A histidine in a loop of the target, a DUF6966 domain-containing protein from Gammaproteobacteria, is the landmark of this site. Valine, proline and isoleucine give its loop a greasy character, while the helices on either side each present an acidic side chain. An 81-residue minibinder lays its third helix across this surface.

Target sequence: MHPDIEALSKDLQVFIDFLLSVNEKHWAHWFEKNAELIRGSDFRGIEGILSSFGGMGSINDLVIHPINGHTITEEQIRTANITLGSLLSSVAGKTRKLYAEEIDARRRK

Starting binder sequence: SVPEEIVRRAPKDPEKQLKLLREAYSRVKDPQAKLAVEYLITLIERRGLKTFRLGEVERIARVLEPEAKEEFLRAMEEVMS

Computed backbone of the complex, before any changes:
Amino acid sequence: MHPDIEALSKDLQVFIDFLLSVNEKHWAHWFEKNAELIRGSDFRGIEGILSSFGGMGSINDLVIHPINGHTITEEQIRTANITLGSLLSSVAGKTRKLYAEEIDARRRK
Amino acid sequence: SVPEEIVRRAPKDPEKQLKLLREAYSRVKDPQAKLAVEYLITLIERRGLKTFRLGEVERIARVLEPEAKEEFLRAMEEVMS
């Protein structure tokens, strides 16, 4: 497996496990689908993940919070959302890198 | 409506919004009202310091029990005045 694909896949697994650990099933399922595509070398997985970051209702509007049904205590809210931000930043960075490399490769052909 | 007035009066600068939200947090006593204010603080910080919107205030108010909703909206109105 390409090292960059392997690194993204590891970050995605950590991220998906975190989302499931707080009962965030909607985004966990979405990222699971795209992680499977990425493991199968299907570029639609990269595109799917990138689509998560734009527009209203994107993952940037997600707050881990009991009001949203997440299974955390009040004391855990701050830490959970810091973890969310950190994991998401790592996934986004690696995803954007792979996207740029693919677009660059297509331009050379 | 009260949510509309809160959003209309809220500063457009996210840092100023956060300061006022922390004041609202200090004023509310009901645990649900505190969670509601904390939700908005977390949202702004999560979105890279963007401001809260009408739909968010309305959704939060809708899920609160009546006493918590009244306290939440009153405190928000007071700090955004």
């Amino acid at each position: 497996m390409h090292p960059d694909i392997e690194a993204l896949s590891k970050d995605l697994q950590v991220f998906i496990d975190f989302l499931l650990s707080v009962n965030e099933k909607h985004w966990a399922h979405w990222f699971e689908k795209n992680a499977e595509l990425i493991r199968g070398s299907d570029f639609r997985g990269i595109e799917g993940i990138l689509s998560s970051f734009g527009g209203m209702g994107s993952i940037n509007d997600l707050v881990i919070h009991p009001i949203n049904g997440h299974t955390i205590t009040e004391e855990q809210i701050r830490t959970a959302n810091i973890t969310l931000g950190s994991l998401l930043s790592s996934v986004a960075g690696k995803t954007r890198k792979l996207y740029a490399e693919e677009i660059d490769a297509r331009r050379r052909k | 409506s009260v949510p509309e007035e809160i959003v209309r009066r809220a500063p457009k600068d996210p840092e100023k919004q956060l300061k006022l939200l922390r004041e609202a947090y200090s004023r509310v006593k009901d645990p649900q009202a505190k969670l509601a204010v904390e939700y908005l603080i977390t949202l702004i910080e999560r979105r890279g310091l963007k401001t809260f919107r009408l739909g968010e205030v309305e959704r939060i108010a809708r899920v609160l029990e009546p006493e918590a909703k009244e306290e939440f909206l009153r405190a928000m109105e007071e700090v955004m005045s």

Every structure and every shift in binding described here comes from computation, not experiment. The histidine is the target's His65, and the flanking acids are its Asp61 and Glu74. All mutations are in the binder, and each mutant is built on and compared with the best design so far, the template.

## Aspartate in place of Glu38

With aspartate in place of Glu38, predicted binding is enhanced. The glutamate, on the third helix, rests against the target's Ile77 but brings its negative charge close to the target's Glu74. Aspartate, one carbon shorter, leaves both neighbours and hydrogen-bonds to His65, probably trading a repulsion for a useful polar contact. Nearby, a backbone hydrogen bond to His65 passes from binder Leu35 to binder Tyr39, which loses its bond to target Asp61's loop neighbour Asn68. Asp38 is carried forward.

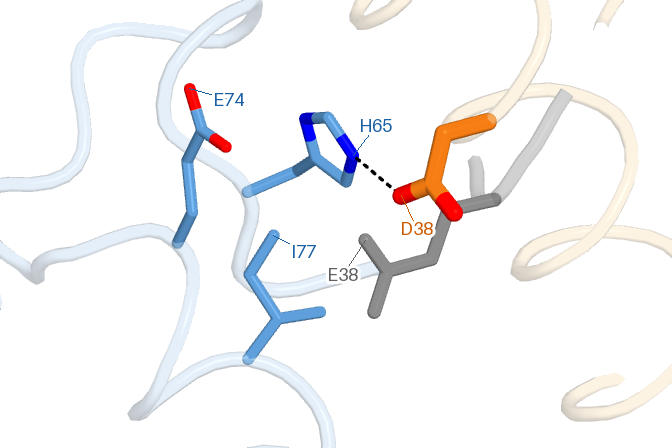
Aspartate (orange) in place of Glu38 (gray), with the target's His65, Glu74 and Ile77 in blue. The close-ups each come from a single predicted structure, whose polar contacts are dashed; the text counts only contacts that most of the models share.

## Lysine in place of Arg47

Lysine in place of Arg47 is computed to be a step back from the template. This third-helix arginine forms a salt bridge with the target's Asp61. Lysine instead hydrogen-bonds to the target backbone at Asn60 and Leu62 and leans on its Val63. Binder Thr42 and Arg46 both lose that valine, and Arg46 also leaves target Leu84, so the new contacts apparently fail to repay the old. Arginine stays.

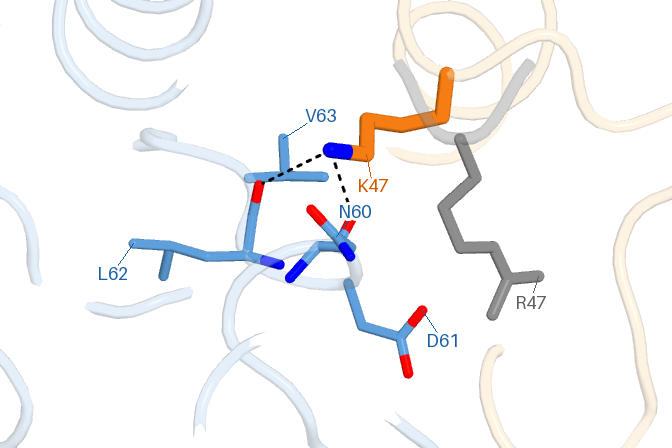
Lysine in place of Arg47, beside the target's Asn60, Asp61, Leu62 and Val63.

## Methionine in place of Tyr39

Methionine in place of Tyr39 seems to hurt predicted binding badly. From the third helix, the tyrosine lies against the target's Val63, His65 and Ile67. The mutant cannot be placed reliably on the target, so there are no new contacts to read. My inference is that a flexible chain, however hydrophobic, is a poor substitute for a broad ring.

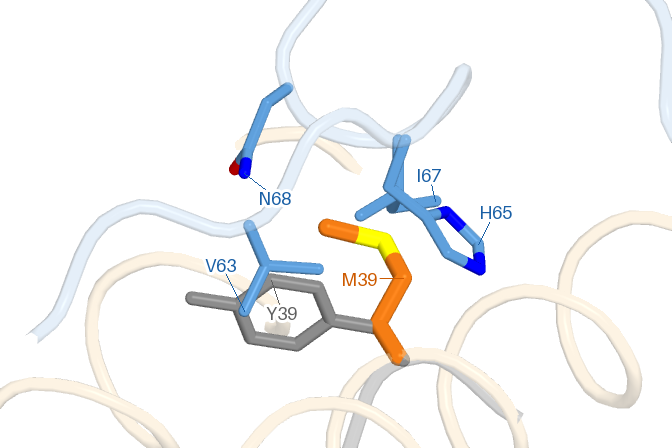
Methionine in place of Tyr39, laid onto the template's pose, with the target's Val63, His65, Ile67 and Asn68.

## Isoleucine in place of Arg53

With isoleucine in place of Arg53, binding is expected to be roughly maintained. The arginine reaches from a binder loop to touch the target's Met56 and pair with its Asp61. Isoleucine makes no lasting contact. Elsewhere, binder Leu35 gains target Pro66, while binder Leu43 and Arg46 lose target Val63 and Leu84, respectively. The salt bridge looks dispensable, but the template is unchanged.

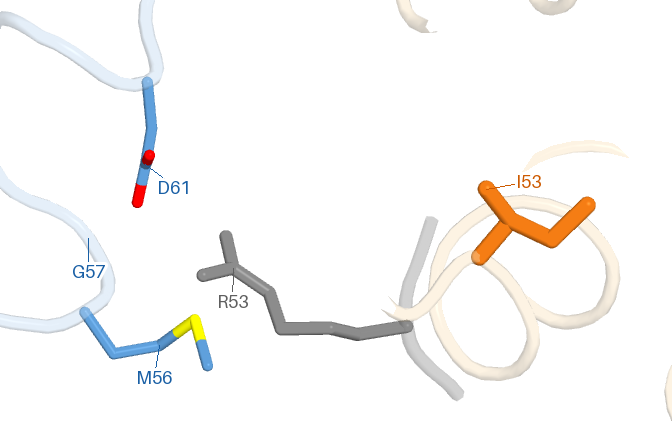
Isoleucine in place of Arg53, near the target's Met56, Gly57 and Asp61.

## Leucine in place of Ala36

Leucine in place of Ala36 is a large predicted regression from the template. The alanine, on the third helix, only grazes the target's Ile67, and with leucine no convincing bound arrangement emerges. A light contact need not mean there is room to fill: the branched side chain may crowd the target loop or its own neighbours.

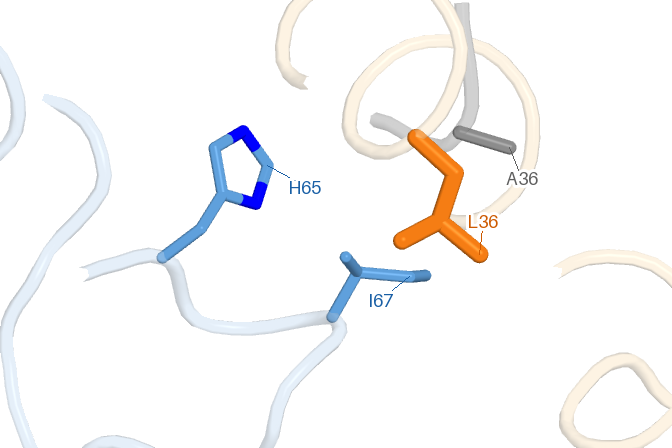
Leucine in place of Ala36, laid onto the template's pose, with the target's His65 and Ile67.

## Glutamate in place of Leu43

Glutamate in place of Leu43 appears to do great harm to modelled binding. The leucine sits a helical turn beyond Tyr39, against the target's Val63, and the mutant's position on the target is uncertain. A carboxylate here would probably have to shed water beside a hydrophobic side chain, and the target's Asp61 may repel it too.

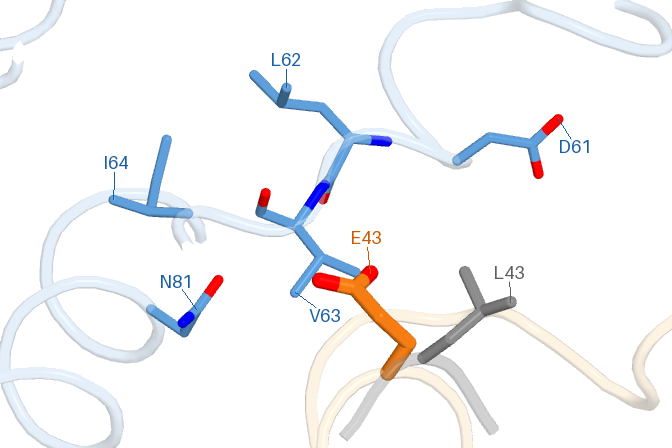
Glutamate in place of Leu43, laid onto the template's pose, with the target's Asp61, Leu62, Val63, Ile64 and Asn81.

## Asparagine in place of Tyr39

With asparagine in place of Tyr39, predicted binding is sharply reduced. The tyrosine's fit against the target's Val63, His65 and Ile67 gives way to a complex too uncertain to interpret. Asparagine can make hydrogen bonds, but it presumably lacks the reach and nonpolar surface to cover this loop.

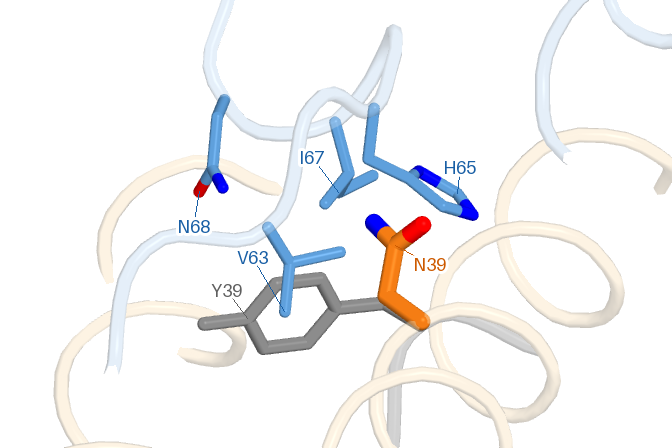
Asparagine in place of Tyr39, laid onto the template's pose, with the target's Val63, His65, Ile67 and Asn68.

## Lysine in place of Leu35

Lysine in place of Leu35 falls far behind the template in the prediction. The leucine, early in the third helix, contacts the target's His65 and Glu74. You might expect lysine to pair with that acid, but the mutant finds no dependable placement. Compact hydrophobic packing seems to matter more here than a complementary charge.

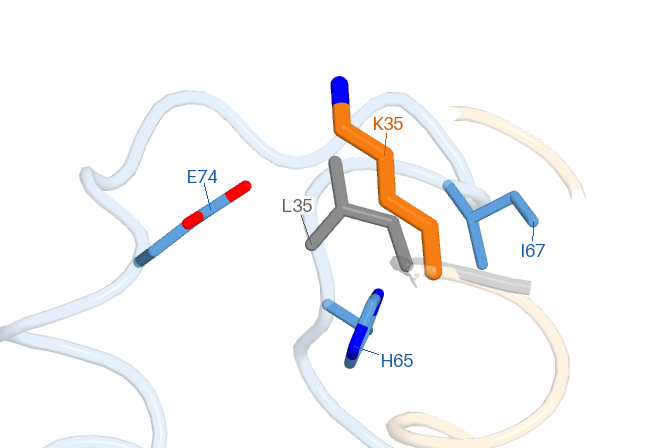
Lysine in place of Leu35, with the target's His65, Ile67 and Glu74.

## Alanine in place of Ile60

Alanine in place of Ile60 seems to help predicted binding. The isoleucine, on the fourth helix, has no consistent contact with the target, and alanine merely brushes the target's Ile67. Meanwhile binder Leu35 gains target Pro66, binder Thr42 gains His65, and Tyr39 slips off target Val63. Less bulk may let the helices settle differently, though the contacts offer no clear explanation. Ala60 joins Asp38 in the template.

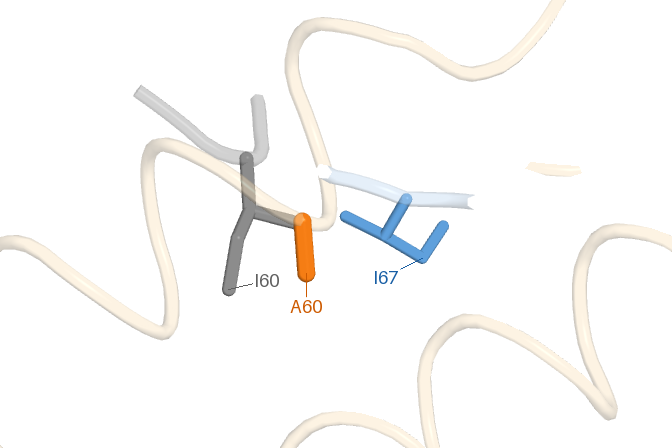
Alanine in place of Ile60, near the target's Ile67.

## Threonine in place of Tyr39

With threonine in place of Tyr39, binding is expected to be much weaker. In this template the tyrosine spans the target's His65, Ile67 and Asn68, whereas the mutant has no trustworthy pose. Threonine is probably too short to cover that surface, and its branching next to the backbone is generally unwelcome in a helix.

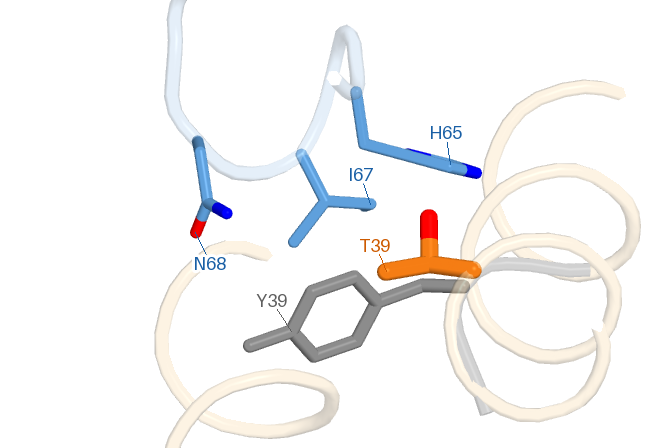
Threonine in place of Tyr39, laid onto the template's pose, with the target's His65, Ile67 and Asn68.

## Proline in place of Asp38

Proline in place of Asp38 is a severe computed setback. It removes the side chain that hydrogen-bonds to the target's His65, and no reliable complex results. Proline also lacks the amide hydrogen a helix relies on, so it may distort the very helix that carries most of the interface.

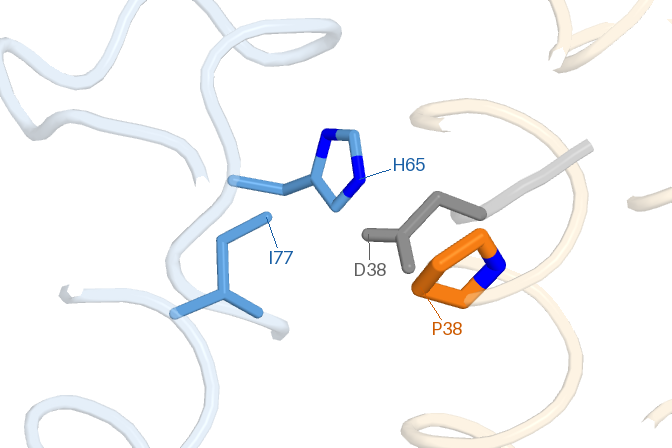
Proline in place of Asp38, with the target's His65 and Ile77.

## Lysine in place of Tyr39

Lysine in place of Tyr39 looks very damaging to predicted binding. The binder adopts a different pose, in which lysine touches the target's Met56 instead of its His65, Ile67 and Asn68. I read this as another sign that the ring helps set the binder's position on the loop.

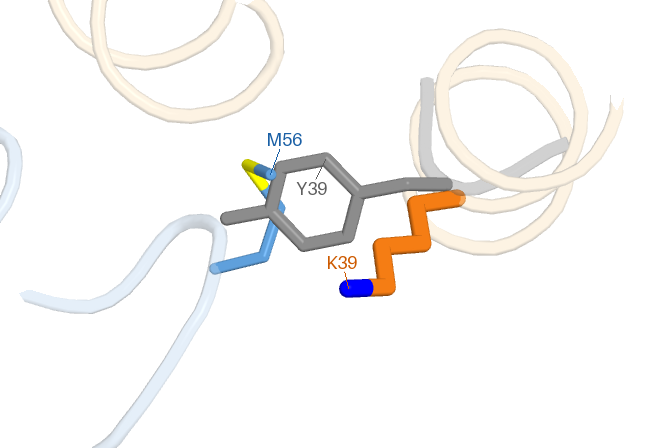
Lysine in place of Tyr39, with the template binder laid onto the new pose and the target's Met56 drawn.

## Glutamate in place of Arg53

With glutamate in place of Arg53, modelled binding holds about steady. The salt bridge to the target's Asp61 disappears, and glutamate finds no regular partner on the target. Even charge reversal is tolerated, perhaps because this loop side chain can turn toward solvent. The template keeps arginine.

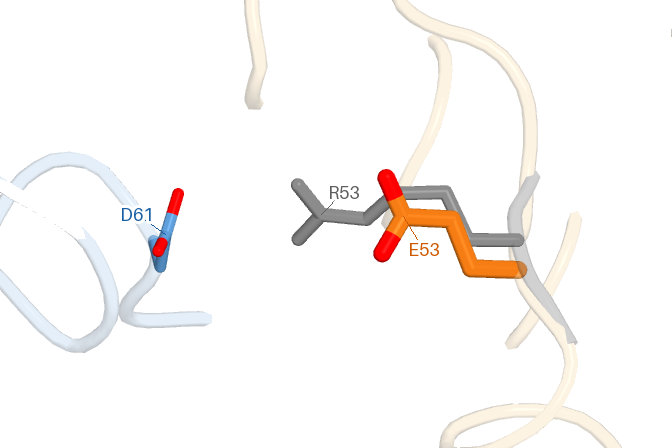
Glutamate in place of Arg53, with the target's Asp61.

## Tryptophan in place of Leu35

Tryptophan in place of Leu35 is predicted to be far inferior to the template. Leucine nestles among the target's His65, Pro66, Ile67 and Glu74, while the mutant does not dock with any certainty. The indole is probably too large for that niche, which suggests that hydrophobicity alone is not enough.

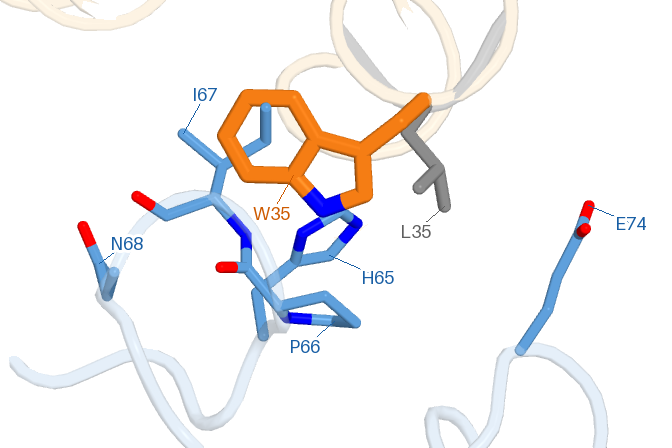
Tryptophan in place of Leu35, laid onto the template's pose, with the target's His65, Pro66, Ile67, Asn68 and Glu74.

## Aspartate in place of Arg53

Aspartate in place of Arg53 seems to do little to predicted binding. Again the pairing with the target's Asp61 goes, and nothing stable replaces it. Exposed salt bridges often contribute little because water solvates the separated charges well, which would fit isoleucine, glutamate and aspartate alike. The mutation is not kept.

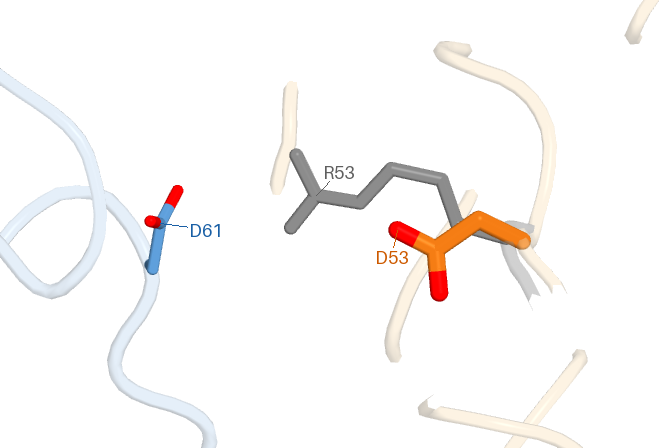
Aspartate in place of Arg53, with the target's Asp61.

## Alanine in place of Leu43

With alanine in place of Leu43, computed binding is enhanced. Alanine only skims the target's Val63, where leucine made full contact. However, binder Tyr39 regains that valine, and binder Arg46 adds a hydrogen bond to the backbone of target Ile59. A small nonpolar side chain may let its neighbours seat better without the cost of glutamate's charge. Ala43 enters the template.

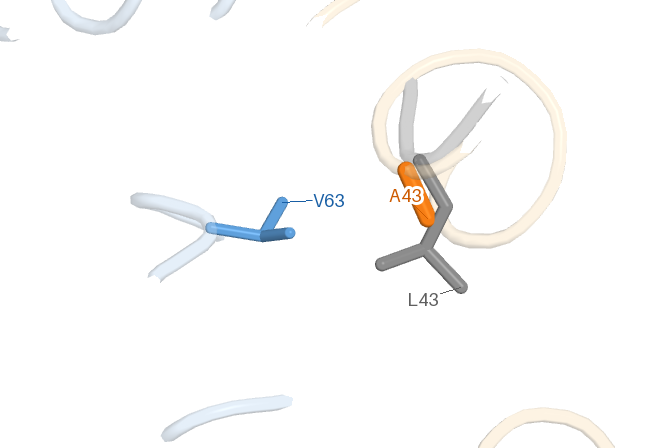
Alanine in place of Leu43, beside the target's Val63.

## Glutamate in place of Asp38

Glutamate in place of Asp38 is a steep predicted regression from the template. Restoring the starting residue loses the hydrogen bond to the target's His65 and leaves only glancing contact with that histidine and the target's Ile77. The charge is identical, so the likely issue is where the longer chain puts its carboxylate.

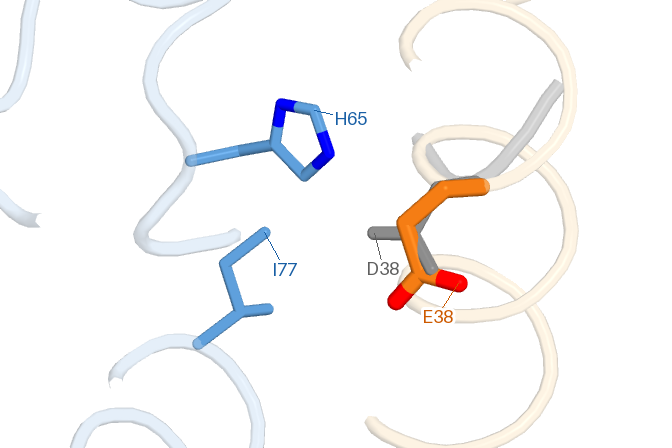
Glutamate in place of Asp38, with the target's His65 and Ile77.

## Arginine in place of Leu35

Arginine in place of Leu35 appears to hurt modelled binding greatly. Leucine fits against the target's His65, Pro66 and Glu74. Arginine keeps His65, exchanges Pro66 for Ile67 and forms a salt bridge with Glu74, while binder Arg46 gains target Asn81. These contacts look favorable and do not explain the loss. As with lysine, partly burying a charge may cost more than it returns. Leucine stays.

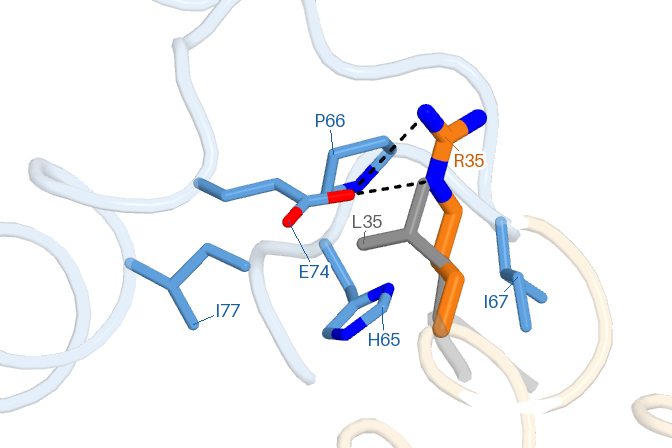
Arginine in place of Leu35, with the target's His65, Pro66, Ile67, Glu74 and Ile77.

## What the target wants

The best design combines Asp38, Ala43 and Ala60. It is predicted to bind far better than the start, and its interface is modelled with confidence.

Final binder sequence: SVPEEIVRRAPKDPEKQLKLLREAYSRVKDPQAKLAVDYLITAIERRGLKTFRLGEVERAARVLEPEAKEEFLRAMEEVMS

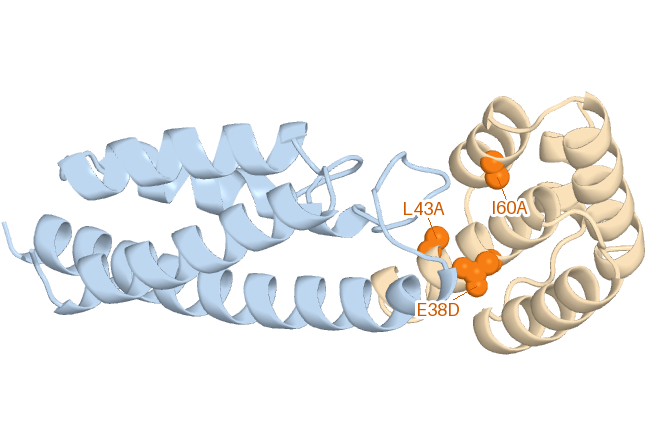
The whole final complex, with the target pale blue, the binder pale orange, and the side chains of Asp38, Ala43 and Ala60 as orange spheres.

The predictions favor a helix fitted closely to the target loop from Val63 to Asn68. On the binder, that means a compact hydrophobic leucine at 35, a short aspartate at 38 to hydrogen-bond to His65, and a tyrosine at 39 to spread over the loop. Alanine is favored over the larger residues tried at 36, 43 and 60, and arginine over lysine at 47, while position 53 accepts every replacement tried.

Other contacts support this core in the model, though no mutant tests them. Binder Thr42 meets target Val63, His65 and Ile77, and binder Arg46 hydrogen-bonds to the target backbone at Ile59 and Leu62. The binder's Tyr25 and Arg59 hydrogen-bond to target Glu74 and Asn68, respectively, and the binder's own Val63 rests on target Ile67.

The predictions disfavor losing the ring at binder position 39, a positive charge or a bulky ring at 35, proline or a longer acid at 38, and an acid at 43. Overall, they reward a close fit around the target's histidine more consistently than salt bridges to the acids beside it.